Designing an antibody Fv against a bacterial DUF1858 domain-containing protein

Target sequence: MDRITKEMHIEQILTKYPSLSKTFIEFGLPCLVCGEPFWGTVDELGQQHGINTEKLVEKLNQKRQEIDDKL

Starting heavy and light chains, each numbered sequentially: VH: EVQLVESGAEVKKPGSSVKVSCKASGDTSNLPGFSWVRQAPGQGLEWMGGILPIADKTNYAQKFQGRVTITADESTSTAYMELSSLRSEDTAVYYCARGLLYDDSSGYYHYALYVWGQGTTVTVSS VL: QSALTQPASVSGSLGQSVTISCTGSSSDVGRFNYISWYQQHPGKAPNLMIYDTNRASGVSNRFSGSKSGNTASLTISGLQAEDEADYYCSSGPTVTDVVFGGGTKLTVL

Predicted complex (target, then binder):
Amino acid sequence: MDRITKEMHIEQILTKYPSLSKTFIEFGLPCLVCGEPFWGTVDELGQQHGINTEKLVEKLNQKRQEIDDKL
Amino acid sequence: EVQLVESGAEVKKPGSSVKVSCKASGDTSNLPGFSWVRQAPGQGLEWMGGILPIADKTNYAQKFQGRVTITADESTSTAYMELSSLRSEDTAVYYCARGLLYDDSSGYYHYALYVWGQGTTVTVSS
Amino acid sequence: QSALTQPASVSGSLGQSVTISCTGSSSDVGRFNYISWYQQHPGKAPNLMIYDTNRASGVSNRFSGSKSGNTASLTISGLQAEDEADYYCSSGPTVTDVVFGGGTKLTVL
Repeated sequence: MDRITKEMHIEQILTKYPSLSKTFIEFGLPCLVCGEPFWGTVDELGQQHGINTEKLVEKLNQKRQEIDDKL
Repeated sequence: EVQLVESGAEVKKPGSSVKVSCKASGDTSNLPGFSWVRQAPGQGLEWMGGILPIADKTNYAQKFQGRVTITADESTSTAYMELSSLRSEDTAVYYCARGLLYDDSSGYYHYALYVWGQGTTVTVSS
Repeated sequence: QSALTQPASVSGSLGQSVTISCTGSSSDVGRFNYISWYQQHPGKAPNLMIYDTNRASGVSNRFSGSKSGNTASLTISGLQAEDEADYYCSSGPTVTDVVFGGGTKLTVL
């Protein structure tokens, strides 16, 4: 089970972990499943929206681990 | 139930600053941040700015850029709004509000300002 | 920046229906996925009525929200005297990106 990194594309992450879209929205990034798709990396979108990308990656991995632990 | 309690009314002189606090109580786990909205007498609602502490993100309406500072202390679930260089037209009720993130069965997410403070009256007069 | 346009006032008779519109520019397509409606009585804080097209908890089914293109609408059926208030639409994907319409005063005749 691979860690999520800031260089990963958001589509790649959400294809494997669709429920992580909520975490992106909680950080103030646009809703990625509601008609505003973003075709970029976590780092590119985080910088574009002025959010702390390191905190975002940490939270994404926390939530990813919770999903993986239920398997 | 979440409640927001704002600090008390203030009377200020032109050129001074005011700092309003907003403390959330109850379960705030689904309430990611704070917005500040003001309302001058007889006027509509005007968004001033907001903060998402989880993301270290703060944003201000262009009208208030350079005069407003919004901060938060996540350990106490409290946000602060400071407005500087006060003028008589800053006389208003200042509300804090917290957004609730709603989802639907299709994974579509909606924010709405679900919980509001009681409002803080700030009067600016010489 | 006031991207949301509402009529300044609307009126209706007891028991009838009224519709309040909220219109954004065509450049606001993404913002119209996040329209909310608030009711405000004099001297009180706003109260959330509608988020997108759903009623907030405890809101009467006389209140309904809809949207089409760059226009959102609040419809109030079976008008009652207590519905006399100011109504605001709001758009914002997050708490850090919010705009309000100018507000609509509803008079119940």

All structures and outcomes here are model predictions, untested by experiment.

1. What is the predicted consequence of heavy L52T for target engagement, relative to the reference (the best design so far, initially the starting one)? Result: Probably weaker engagement. Heavy L52, in CDR-H2, only grazes target E26, F27 and G28, yet with threonine the antibody cannot be placed reliably. A smaller, more polar side chain may support the loop less well beside target F27.

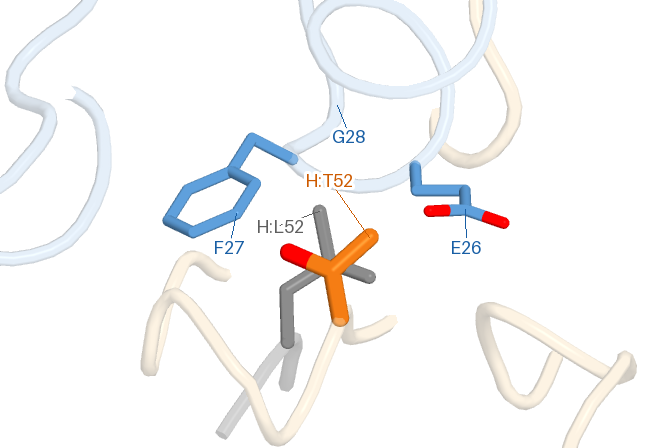
Heavy L52T beside target E26, F27 and G28, with the old side chain gray, the new one orange and target residues blue. The close-ups each come from a single predicted structure, whose polar contacts are dashed; the text follows the consensus of the predictions, so the two can differ.

2. Which is expected to bind more tightly, the reference or a candidate with heavy P53D, L100K and Y111D? Result: The reference. In CDR-H2, aspartate keeps the backbone hydrogen bond from heavy 53 to target K55. In CDR-H3, heavy 100 has no lasting contact either way, heavy 111 loses target I25, and heavy L101 shifts from target K22 to E26. Lost aromatic packing is plausibly costly, but the three mutations cannot be separated.

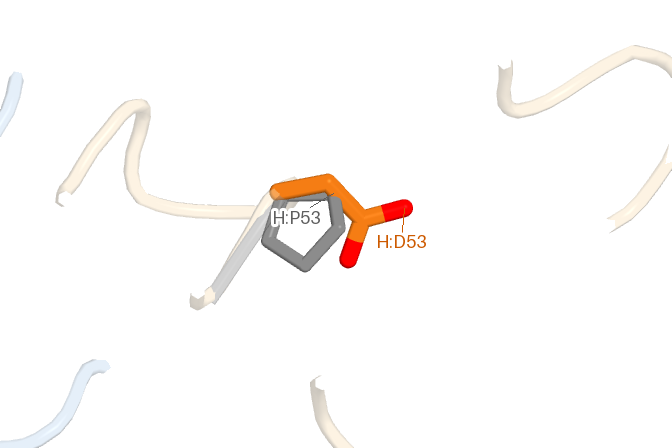
Heavy P53D, with no target residue near enough to draw.

3. Does heavy Y109V improve or worsen predicted binding? Result: It worsens it. This CDR-H3 tyrosine lies against target K22 and I25, whereas valine reaches only I25. Heavy L101 also trades target K22 for E26, and heavy P53 loses its hydrogen bond to target K55. The ring's reach probably helps cover the lysine's hydrocarbon stem.

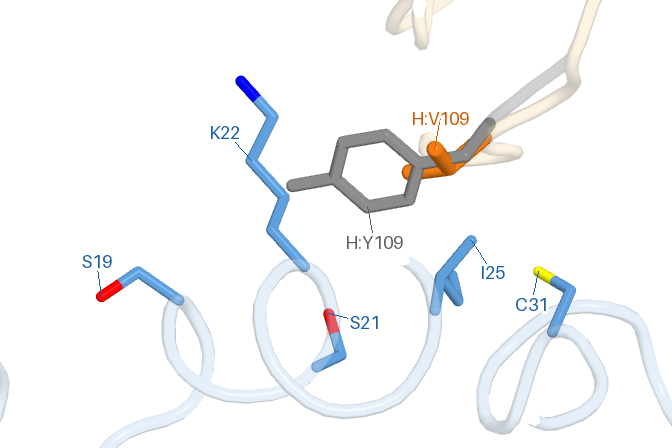
Heavy Y109V among target residues including K22 and I25.

4. In modelled binding, is heavy L52K an improvement or a regression? Result: A large regression. Leucine's light contact with target E26, F27 and G28 gives way to an uncertain binding arrangement. Although lysine could in principle pair with the glutamate, this result and the threonine one suggest that the position prefers a hydrophobic side chain.

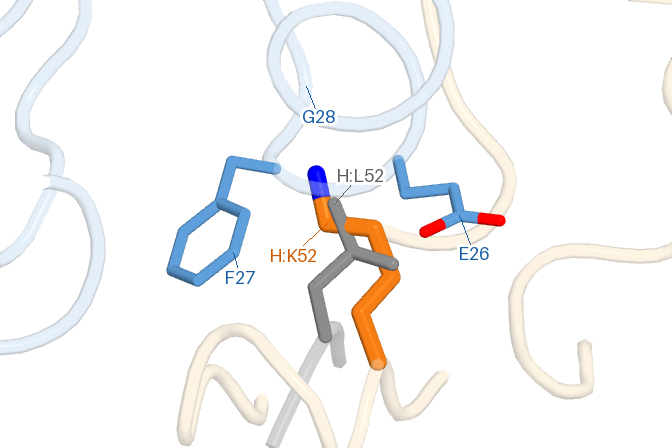
Heavy L52K beside target E26, F27 and G28.

5. Would heavy K57Y and Y111I with light G30Y likely compromise the hold on the target? Result: Yes, the predicted hold is far weaker. In the reference, heavy K57 in CDR-H2 hydrogen-bonds to the backbone of target H49 and rests against target I51. Heavy Y111 meets target I25, while light G30 in CDR-L1 has no persistent contact. The candidate has no dependable placement, and no single mutation can be blamed.

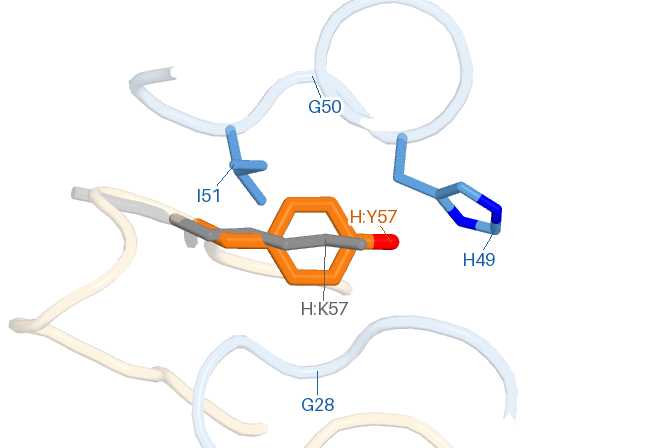
Heavy K57Y near target G28, H49, G50 and I51.

6. What should heavy D56A, Y108V and Y109D do to target engagement? Result: Engagement is predicted to fall sharply. Heavy D56 in CDR-H2 forms a salt bridge with target K55 and a hydrogen bond to target N52, both impossible for alanine's side chain. In CDR-H3, heavy Y108 covers target C34, and heavy Y109 covers target K22 and I25. Stripping both loops at once may explain why no convincing complex emerges.

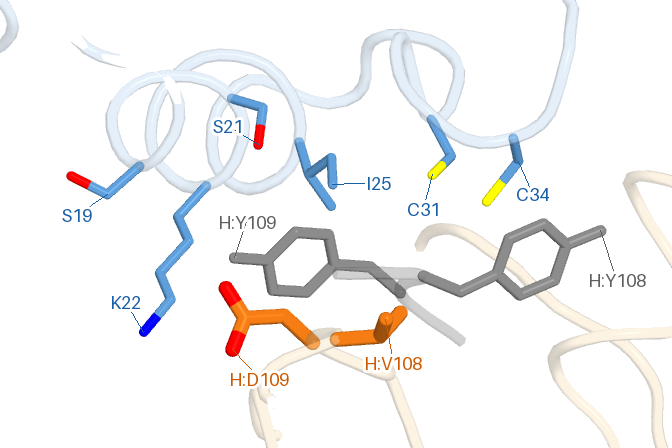
Heavy Y109D and Y108V with target residues including K22, I25 and C34.

7. Between heavy K57E and the reference, which is modelled as the tighter binder? Result: The reference, by a wide margin. Lysine donates a hydrogen bond to the backbone of target H49 and lays its long stem against target I51. Glutamate is shorter, oppositely charged and unable to donate that bond. These are likely reasons, although the candidate's own contacts are uncertain.

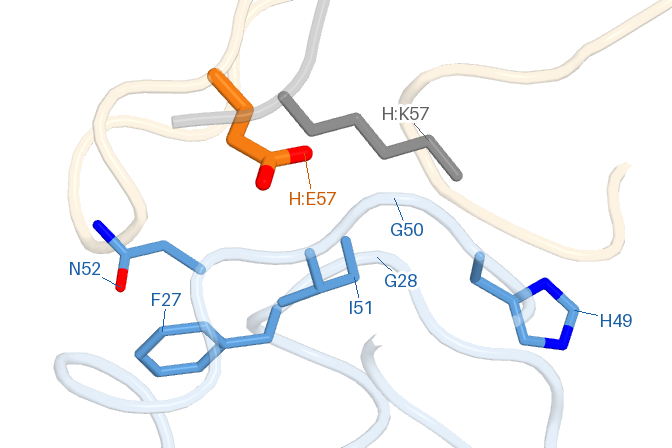
Heavy K57E with target residues including H49, G50 and I51.

8. Can you tell whether heavy P32N improves or worsens computed binding? Result: It improves it, and this candidate becomes the reference. The CDR-H1 proline only brushes target E26, while asparagine hydrogen-bonds to that residue's backbone. Proline has no hydrogen to donate, so the gain plausibly comes from adding a donor where the target offers a partner.

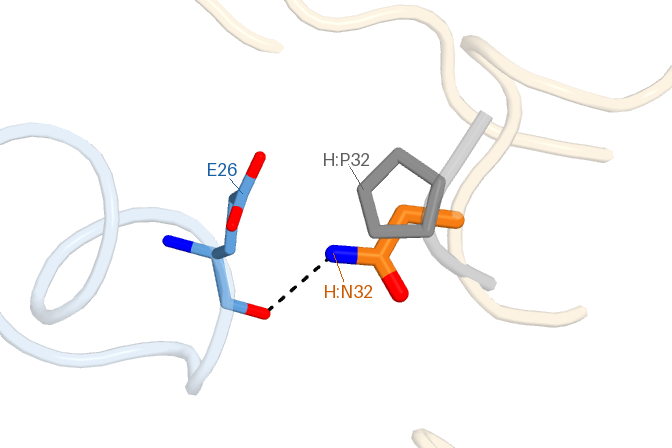
Heavy P32N beside target E26.

9. Are heavy I54L and A55T with light Y34V a step forward or back in predicted binding? Result: A long step back. In the reference, heavy I54 and A55 of CDR-H2 both press against target F27, and A55 also meets target I51 and shares a backbone-to-backbone hydrogen bond with target N52. Light Y34 in CDR-L1 skims target C31 and C34. The candidate cannot be positioned with confidence, perhaps because the close CDR-H2 fit is disturbed, though no mutation is isolated.

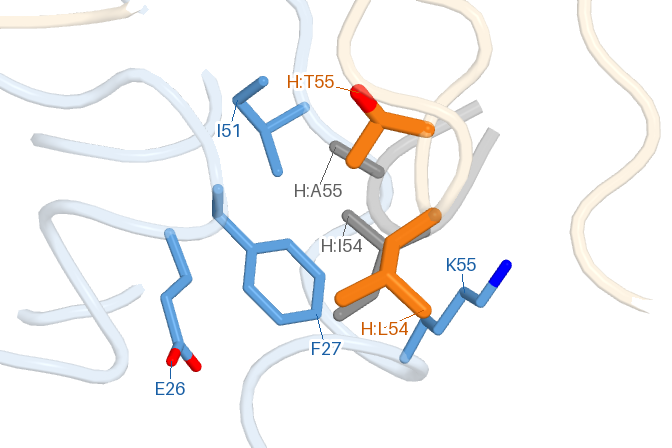
Heavy A55T and I54L near target E26, F27, I51 and K55.

10. Would heavy L52V, A55I and Y108L be likely to loosen the antibody's grip? Result: Yes, the expected grip is much looser. In the current reference, heavy L52 sits against target F27, heavy A55 fits against target F27 and I51 while bonding to N52, and heavy Y108 covers target C34. The new contacts cannot be established. Isoleucine may crowd alanine's space, but either other mutation could contribute.

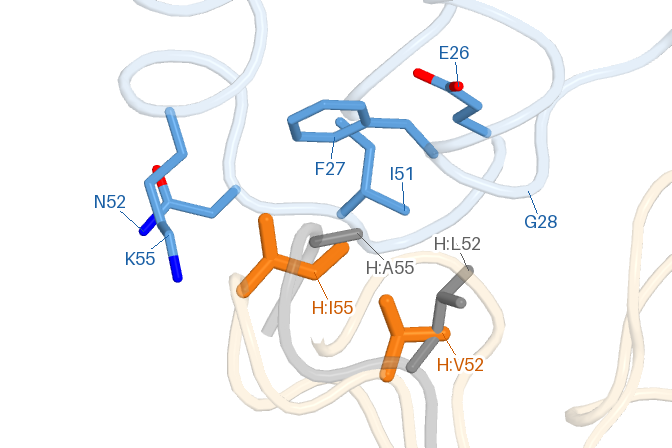
Heavy A55I and L52V, overlaid on the reference pose, near target F27, I51 and N52.

11. How is light Y34M predicted to affect target engagement? Result: Probably no real change, so the reference keeps tyrosine. Its faint contacts with target C31 and C34 disappear with methionine, while light F32 settles against target C34. Either the tyrosine contributes little or its neighbour compensates.

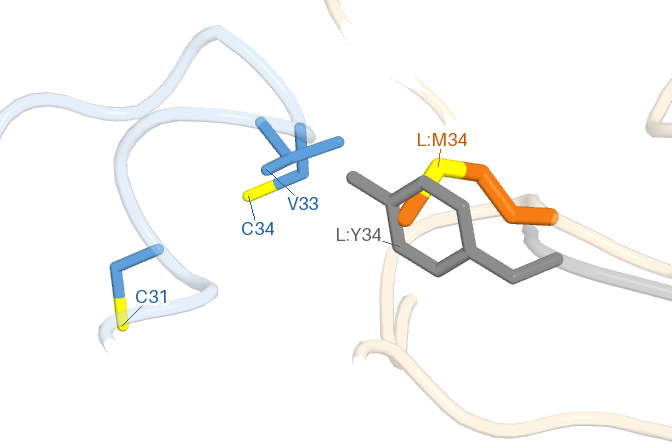
Light Y34M near target C31, V33 and C34.

12. Which should bind more tightly, the reference or a candidate with heavy K57V, heavy Y111R and light Y34R? Result: The prediction favors the reference by far. Valine cannot reproduce lysine's hydrogen bond to target H49 and has less reach toward target I51. The arginines put charges where heavy Y111 grazes target I25 and light Y34 grazes target C31 and C34. No reliable complex shows which change matters, though the outcome fits the earlier sensitivity of heavy 57.

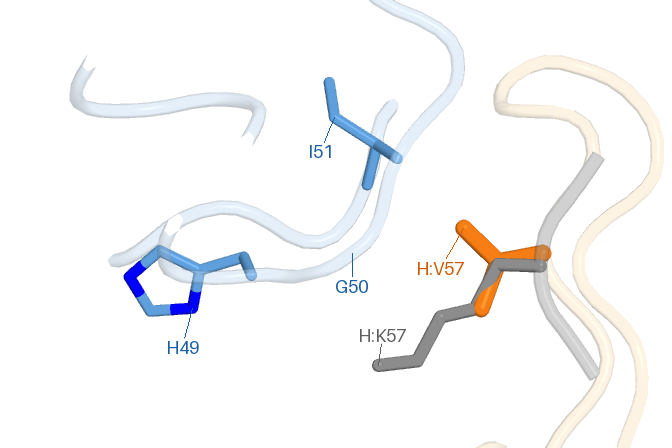
Heavy K57V beside target H49, G50 and I51.

13. Do heavy Y111W, light G30Q and light F32L together improve or worsen modelled binding? Result: They improve it, and all three join heavy P32N in the reference. Where tyrosine only brushes target I25, tryptophan rests against target E26. Heavy L31 also gains contact with that glutamate, while heavy N32 loses its hydrogen bond to it. In CDR-L1, light Q30 just reaches target E36, and light 32 has no lasting contact before or after. Better packing around target E26 is a reasonable explanation, but the credit belongs to the set.

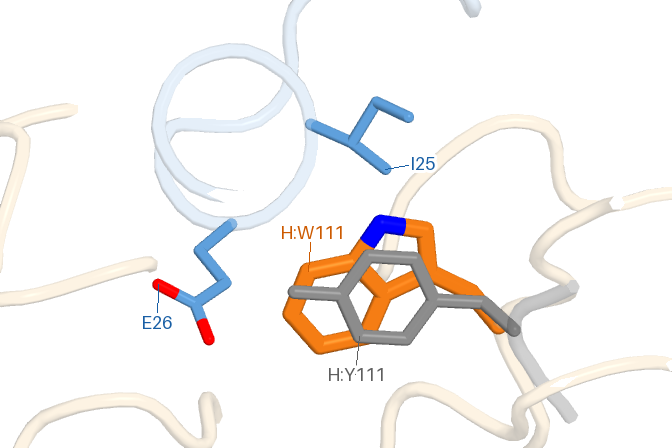
Heavy Y111W beside target I25 and E26.

14. For predicted binding, are heavy A55Q and Y109W with light T94H an improvement or a regression? Result: A severe regression. Each mutation enlarges a residue already in contact: heavy A55 with target F27, I51 and N52, heavy Y109 with target K22 and I25, and light T94 in CDR-L3 with target G28. Crowding is possible at any of them, but the candidate's placement is too uncertain to tell.

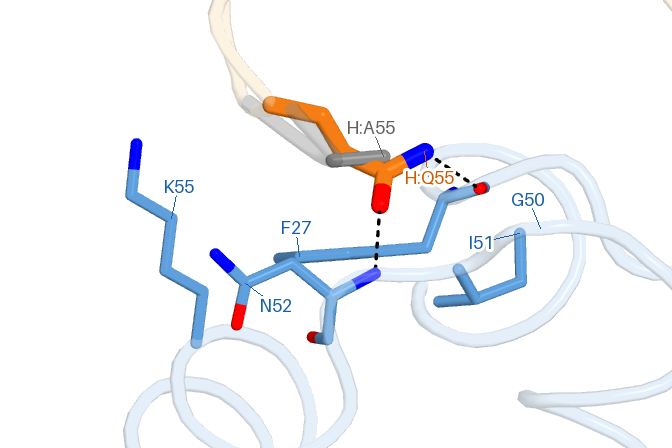
Heavy A55Q with target residues including F27, I51 and N52.

15. Is heavy W111D likely to compromise the hold on the target? Result: Yes, the computed hold weakens. Aspartate makes no stable contact, and target E26 loses its packing with both heavy 111 and heavy L31. Heavy N32 regains its hydrogen bond to the backbone of target E26 and light Y34 meets target C34, apparently without making up the loss. Either the missing ring or repulsion from the glutamate could be responsible.

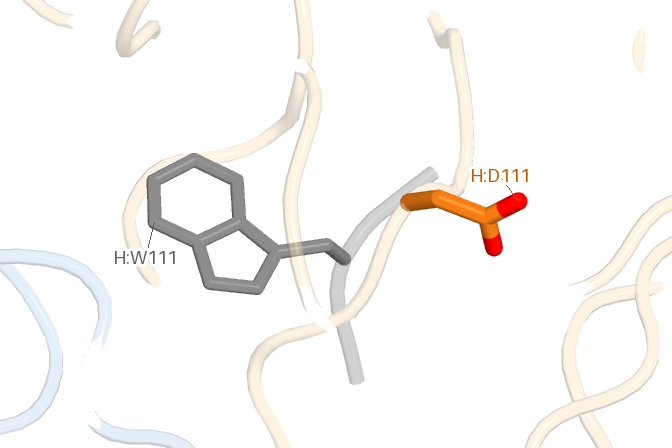
Heavy W111D, with the reference overlaid on the candidate's pose and no target residue near enough to draw.

16. What consequence would you predict for target engagement from heavy W111N? Result: Probably weaker engagement. Again heavy 111 and L31 lose their contacts with target E26 while the heavy N32 hydrogen bond returns. Since asparagine is neutral, the loss of tryptophan's broad surface explains both substitutions better than charge alone does.

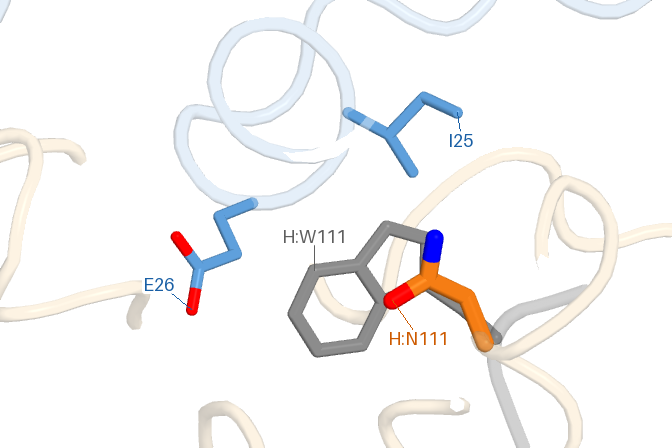
Heavy W111N near target I25 and E26.

The best design overall is candidate 13, carrying heavy P32N and Y111W and light G30Q and F32L. Its predicted binding is far better than the starting design's, and its interface is modelled with moderate confidence.

Final sequences: VH: EVQLVESGAEVKKPGSSVKVSCKASGDTSNLNGFSWVRQAPGQGLEWMGGILPIADKTNYAQKFQGRVTITADESTSTAYMELSSLRSEDTAVYYCARGLLYDDSSGYYHWALYVWGQGTTVTVSS VL: QSALTQPASVSGSLGQSVTISCTGSSSDVQRLNYISWYQQHPGKAPNLMIYDTNRASGVSNRFSGSKSGNTASLTISGLQAEDEADYYCSSGPTVTDVVFGGGTKLTVL

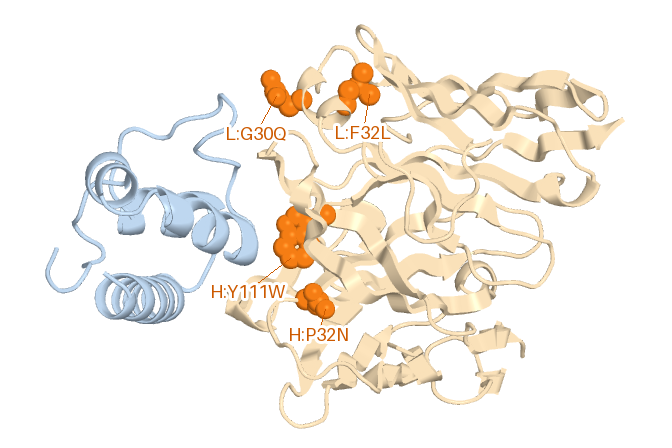
The final complex, with the target pale blue, the antibody pale orange and the mutated side chains as orange spheres.

Against this target, the predictions favor a closely fitted CDR-H2: hydrophobic heavy L52 and I54 on target F27, and a small heavy A55 against target F27 and I51. Polar contacts surround this patch. The backbones of heavy P53 and A55 bond to target K55 and N52 respectively, acidic heavy D56 pairs with target K55, and heavy K57 reaches the backbone of target H49.

In CDR-H3 they favor broad aromatic side chains, with heavy Y108 on target C34, heavy Y109 on target K22 and I25, and heavy W111 joining heavy L31 and L101 around target E26. Light T94 adds contact with target G28. Asparagine is preferred to proline at heavy 32, although its hydrogen bond is absent from the final model.

The predictions argue against polar or charged residues at heavy 52, an acid at heavy 57, and small replacements at heavy 109 or 111. Extra bulk at heavy 55 also looks unfavorable, though that evidence, like the evidence for heavy 53, 54, 56 and 108 and light 94, comes only from combined mutations.